Target, a DUF1905 domain-containing protein from Sphingobacteriaceae: MICPNLEIEKFADKGEKTSWTYLFISQEIAHQLKPNYRKSFRVCGRIDDFSFGGMALVPMGEGNYILPLKKSILKAIKKQKGERVLLQIEEDVNYQLVIPDELRICLSDSAKAESEFFNRRESEQRYFVNWINTAKTDATKAKRIAQLIQAMELKFDFGQMIRYNRQKK

Starting minibinder, 82 residues: DDEDDELEKKIERLVNLIDEIRKDRDAFNKKYKMNSKKGLEAFFNAIEEAGFEYADLDEEIQSYLELLIARYIKGKKYGLFQ

Predicted starting complex, target first:
Amino acid sequence: MICPNLEIEKFADKGEKTSWTYLFISQEIAHQLKPNYRKSFRVCGRIDDFSFGGMALVPMGEGNYILPLKKSILKAIKKQKGERVLLQIEEDVNYQLVIPDELRICLSDSAKAESEFFNRRESEQRYFVNWINTAKTDATKAKRIAQLIQAMELKFDFGQMIRYNRQKK
Amino acid sequence: DDEDDELEKKIERLVNLIDEIRKDRDAFNKKYKMNSKKGLEAFFNAIEEAGFEYADLDEEIQSYLELLIARYIKGKKYGLFQ
């Protein structure tokens, strides 16, 4: 675990509305986290007293990264651009895609849909699962699970399914 | 409900943007001014509004965005020293 003291930066110039703020993660820090790696990876730790996990470092070239700070994090630490934070950070080696139990049950009831879903690339599985997990109500979650099962039967990718369901409305 | 309906619209928008990138990357760059701070920022806002993380995107889209971020940083760096 590495504990740098970092300044909160934003993508836009000073004085502009904050829409995307971040911590700069130098290649030296990134190398200590995950040596000789240049793609996005997940990290966990703390920003001041706020604990986080599963957050993605965004590559910005030459082995450097940014750690985007969501509005919820900024609110929790009560800080803004120009202020400094103590970042405690390490690779989140235990991160994995969480398939909700309701989806697992529905997939187990259809061998064709289950086979189709788990034969998809991880990125495609991730699109579907994240979409289901963002549902705010149980009714929407159940609807999205049913739509996923139909998409597997029709052999749609995520974008095809979203467009198909929009047209049905 | 209304919150889920609004989120679904934002997910739809992100999906359509991604499909445009896959279809014609150069046309997408020009249409959405992705060589600028404003265009790049707007795309990252679309990711956040859809409830997604950068690492949730497929590799092709991640590689595309990494190149844009790198070019923007180089351009800003040179402008600061001129």

The site spans a helical region of the target, including R126, Y127, W131, F158 and R166, and a region of strands and loops, including F11, W20, R42 and M60. Every structure and binding outcome here is computed, and none is measured. Each round mutates the template, the best binder so far.

## Round 1

Problem: In D19N+D56K, the original D19 pairs with target R163, and D56 bonds to target R42, R126 and N130. Is the predicted effect on affinity positive, negative or null?

Solution: Strongly negative, with no reliable binding pose. Asparagine cannot form the salt bridge, and lysine may be repelled by the arginines; either could be responsible.

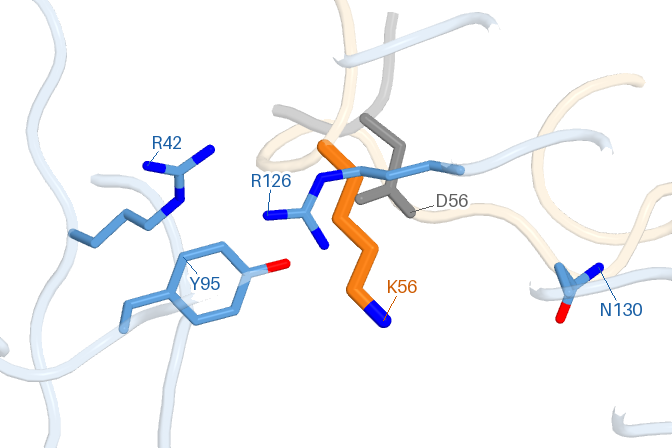
D56K near target R42, R126 and N130, with the old side chain gray, the new one orange and target residues blue. Here and below, any dashes link polar atoms that lie close in one sampled model; the discussion ignores those that don't recur across predictions.

## Round 2

Problem: L57's backbone hydrogen-bonds to target R126, and E59 pairs with target K39. Is L57Y+E59S a predicted gain, loss or wash?

Solution: A large loss, and the model finds no convincing pose. Tyrosine may fit the loop poorly, or the missing negative charge may matter.

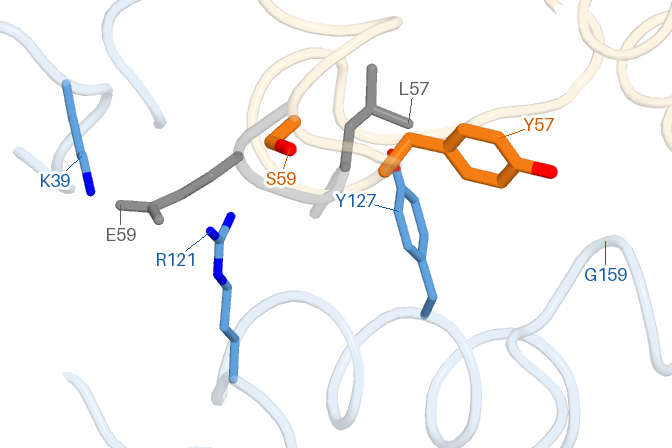
L57Y+E59S with target K39, R121 and Y127.

## Round 3

Problem: E53 forms a salt bridge with target K70, and I73 rests against target M60. How does E53D+I73R fare against the template in the model?

Solution: About equally, so the template stays. D53 pairs with target R42 instead, while R73 still lies against M60 and bonds to its backbone. The new contacts seem to replace the old evenly.

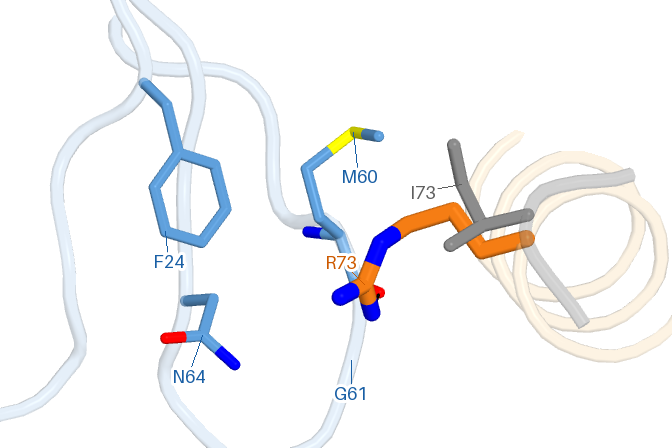
I73R beside target M60 and G61.

## Round 4

Problem: E48 grazes target S19, while Y54 lies against target S40, V58 and P59. Would one expect E48R+Y54G to bind less well than the template?

Solution: Yes, weaker binding is predicted. R48 bonds to the S19 backbone, but G54 has no lasting contact. Losing a large packing side chain probably outweighs the new bond.

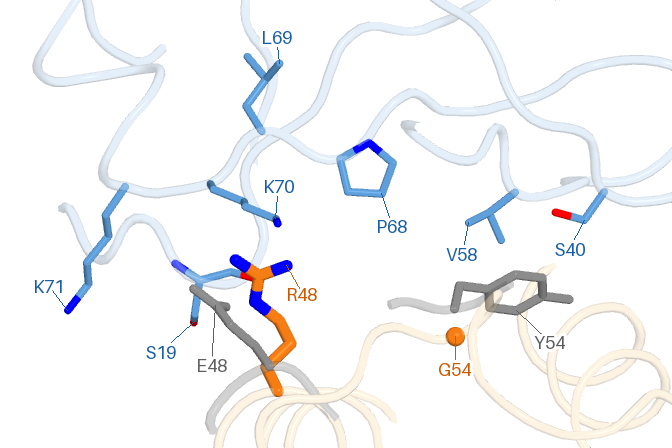
E48R+Y54G with target S19, S40 and V58.

## Round 5

Problem: E8 pairs with target K169, and A55's backbone bonds to target R126. Does E8K+A55G weaken or strengthen the modelled grip?

Solution: It weakens it. K8 only brushes the target, and G55's backbone bonds to target R42 instead. Lysine likely suits this positive surface poorly, and glycine may loosen the loop.

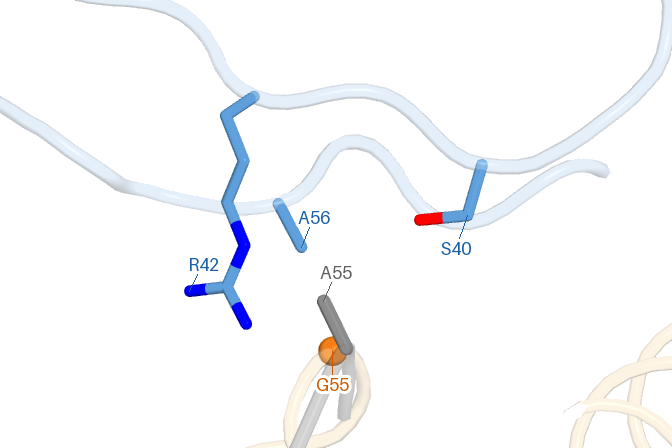
A55G near target S40, R42 and A56.

## Round 6

Problem: L40 leans on target F11, which K76 hardly reaches. Would L40Y+K76R be preferred over the template?

Solution: Yes, it is predicted to bind better and becomes the template. Y40 makes no persistent contact, but R76 lies against F11, bonds to its backbone and pairs with target D13. Binder D5 also gains salt bridges to target R166 and K169. Firmer contact with the F11 loop may help, though neither mutation is tested alone.

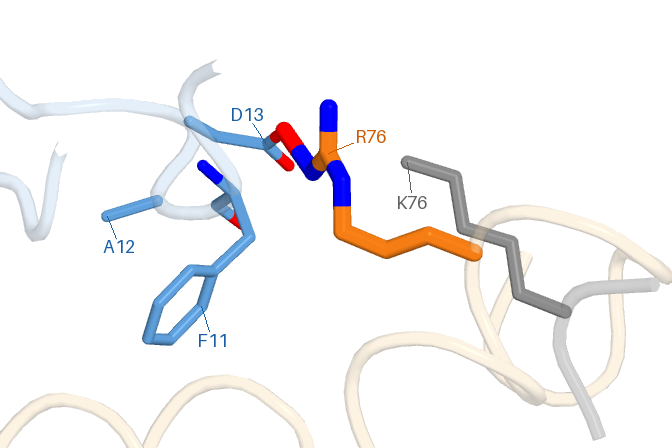
K76R with target F11, A12 and D13, the old binder overlaid on the new pose.

## Round 7

Problem: E12 lies against target I162 and R166 and pairs with the latter; E49 has no stable partner. What is the computed effect of E12I+E49D on affinity?

Solution: Essentially null, and the template stays. I12 keeps the packing without the salt bridge, and D49 just grazes target K17. Reach may matter more than charge at position 12.

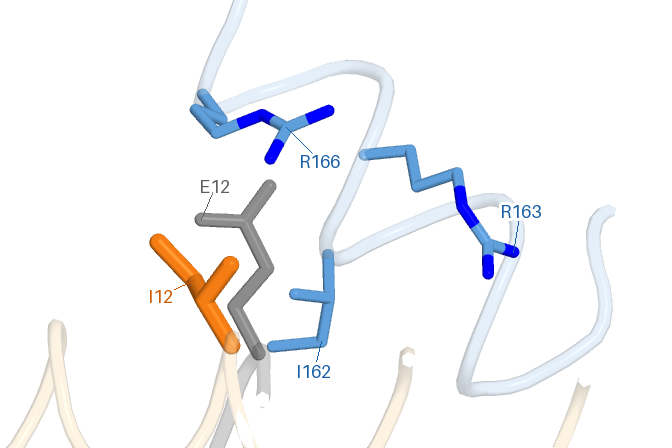
E12I beside target I162, R163 and R166.

## Round 8

Problem: E8 now bonds to target W131 and R144, and A55's backbone to target R42 and R126. Is E8Y+A55Y a gain, loss or wash in the prediction?

Solution: A heavy loss. Y8 meets target W131, I162 and R166, and Y55 meets target A56, P68 and K70, but the earlier bonds disappear. The bulky rings may displace better-placed polar contacts.

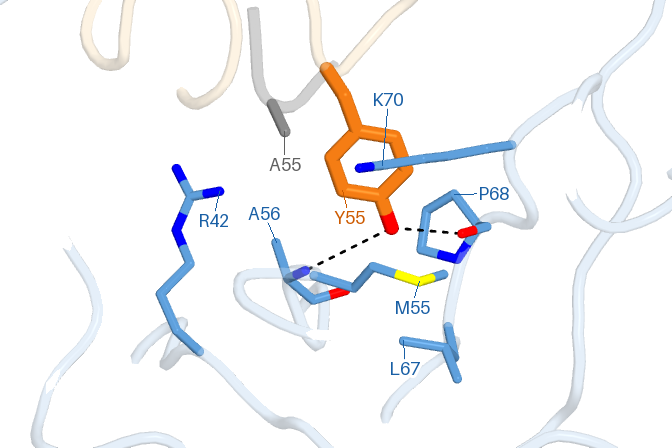
A55Y among target R42, A56, P68 and K70.

## Round 9

Problem: D1 skims target T137 and T140, while D58 sits against target Y127 and hydrogen-bonds to it. How does D1E+D58I fare in the model?

Solution: Far worse. Neither new residue holds a contact, and binder A55 loses its bond to target R126. Isoleucine lacks aspartate's polar side chain, so the loop probably loses an anchor.

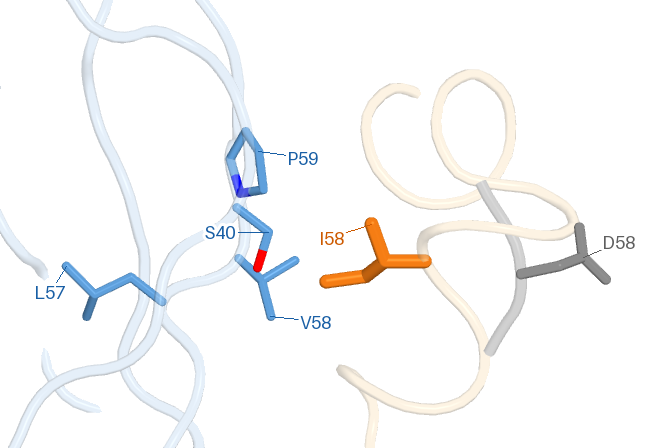
D58I with target S40, V58 and P59, the old binder overlaid on the new pose.

## Round 10

Problem: D5 pairs with target R166 and K169, and Y54 covers target S40, A56 and V58. Is D5E+Y54M expected to bind less well?

Solution: No, comparable binding is predicted, and the template stays. E5 keeps both salt bridges, and M54 nestles against target F11, W20 and V58. Position 54 apparently accepts another large hydrophobic side chain.

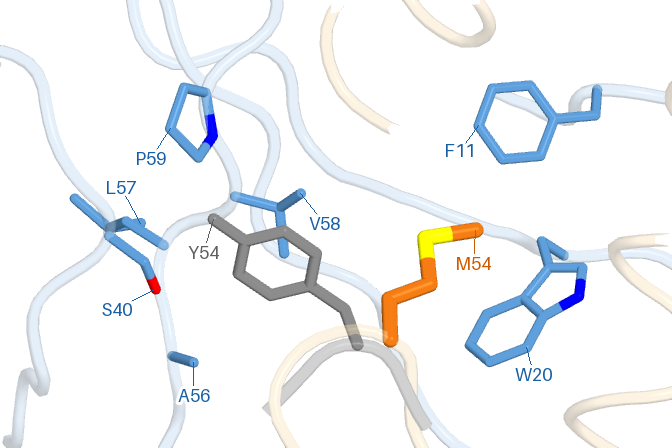
Y54M with target F11, W20 and V58.

## Round 11

Problem: E8 bonds to target W131 and R144, and E12 contacts target I162 and R166. Does E8D+E12D loosen or tighten the predicted grip?

Solution: It loosens it. Both aspartates keep those partners, and D8 adds target K169, though binder D5 loses target R166. The contacts explain little; shorter side chains may strain the fit.

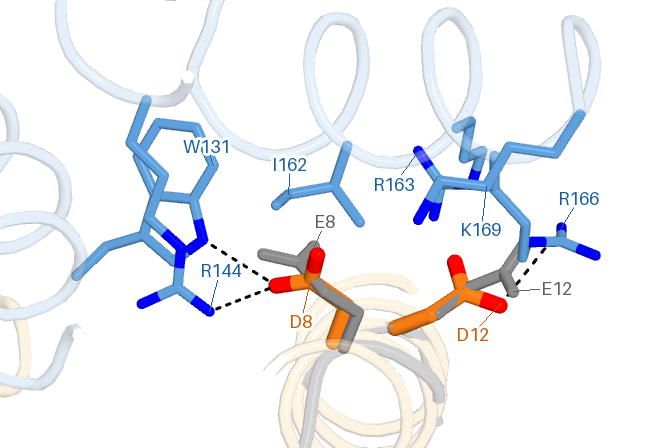
E8D+E12D with target W131, R144, I162 and R166.

## Round 12

Problem: D56 now rests on target N130, while R76 engages target F11 and D13. Would the prediction prefer D56M+R76Q over the template?

Solution: Yes, better binding is predicted, and this becomes the template. M56 lies along target R126 and N130, and binder I18 gains contact with target Y127. Q76 stays against F11 but gives up arginine's bonds. Methionine's added packing may help, though the credit cannot be divided.

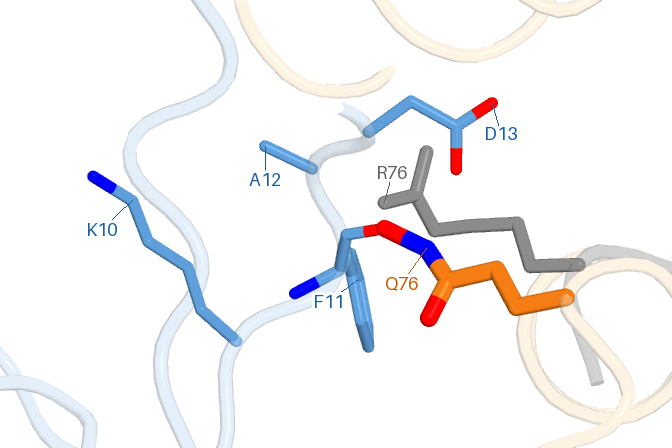
R76Q beside target F11, A12 and D13.

## Round 13

Problem: E8 still bonds to target W131 and R144, and F81 has no regular contact. Is the predicted effect of E8D+F81Y positive, negative or null?

Solution: Negative. D8 trades both partners for target K169, and Y81 stays unengaged. Binder D4 and L7 also lose contacts, suggesting that glutamate's length helps seat the first helix.

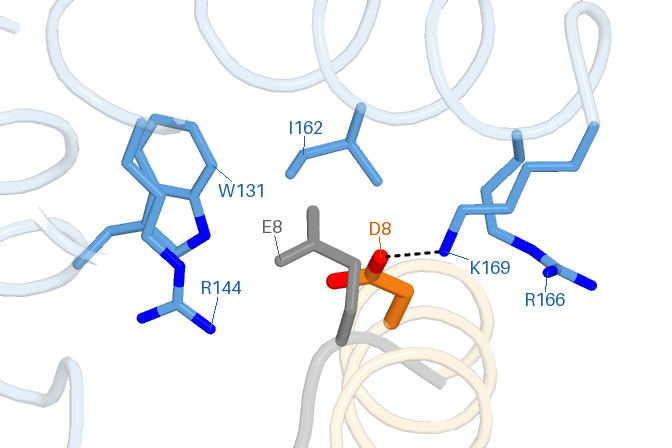
E8D with target W131, R144 and K169.

## Round 14

Problem: L57 bonds through its backbone to target R126 and touches target Y127; Q76 touches target F11. Is L57E+Q76W a computed gain, loss or wash?

Solution: A large loss. E57 pairs with target R42 but loses the backbone bond, and W76 covers target F11 and A12. Binder I18 and K37 lose contacts too. A charged residue may unsettle leucine's place in the loop, or tryptophan may be too bulky.

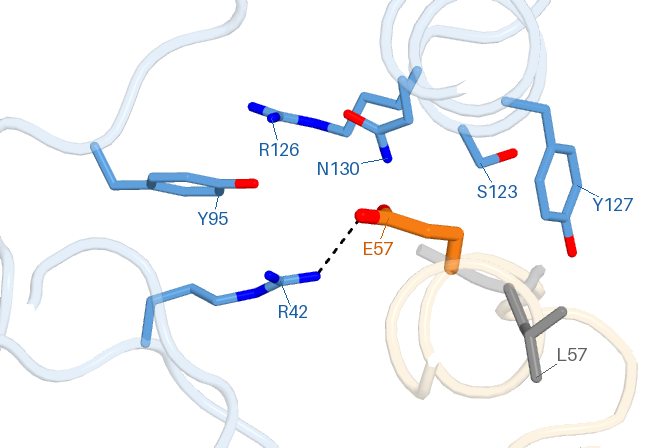
L57E near target R42, R126 and Y127.

## Round 15

Problem: E59 now pairs with target R126, and Q76 rests against target F11. How does E59D+Q76K fare in the prediction?

Solution: Worse. D59 keeps the salt bridge, but K76 makes no lasting contact. Losing F11 is a plausible cause, although the shorter acid may contribute.

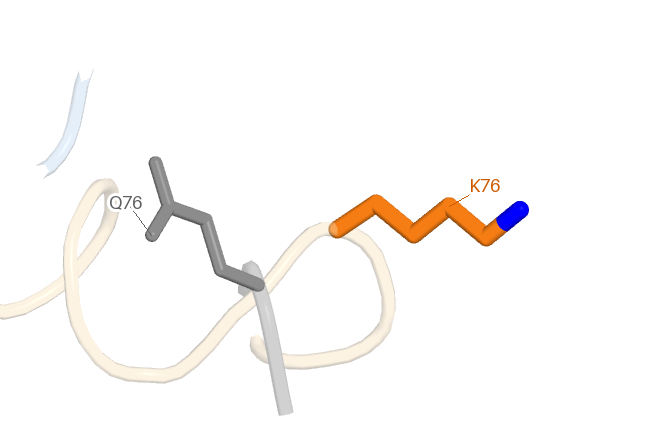
Q76K, the old binder overlaid on the new pose, with no target residue close enough to draw.

## What this target wants

The best design comes from round 12. It carries L40Y, D56M and K76Q and is predicted to bind far better than the start.

Final binder: DDEDDELEKKIERLVNLIDEIRKDRDAFNKKYKMNSKKGYEAFFNAIEEAGFEYAMLDEEIQSYLELLIARYIKGQKYGLFQ

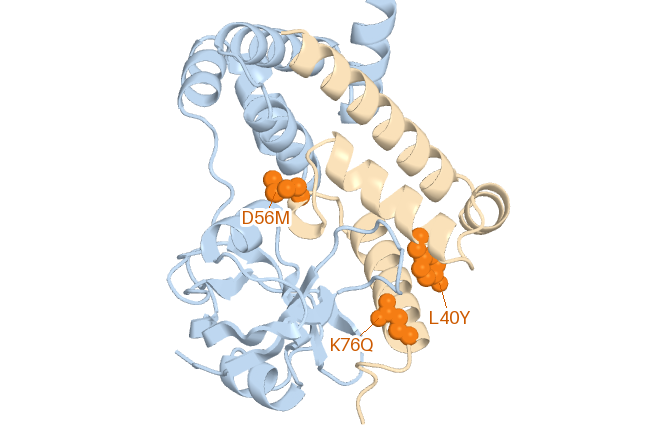
The final complex, target pale blue and binder pale orange, with side chains changed from the start as orange spheres.

The predictions favor a first helix that sets acids (E8, E12, D19) against target R144, R166 and R163, and hydrophobic I11 and V15 against target F158 and I162. Glutamate looks best at binder position 8, while position 12 also accepts isoleucine.

In the binder's central loop, they favor a large hydrophobic residue at 54, alanine at 55, methionine at 56, leucine at 57 and aspartate at 58, followed by an acid at 59. This stretch holds target R42, R126 and Y127, largely through backbone bonds. Binder F44, I69, Y72 and I73 gather around target F11, joined by glutamine or arginine at 76.

Variants with lysine at 8 or 56, aspartate at 8, glycine at 54 or 55, tyrosine at 55 or replacements for L57 or D58 all do worse in the predictions. Because the mutations come in pairs, each of these warnings is an inference.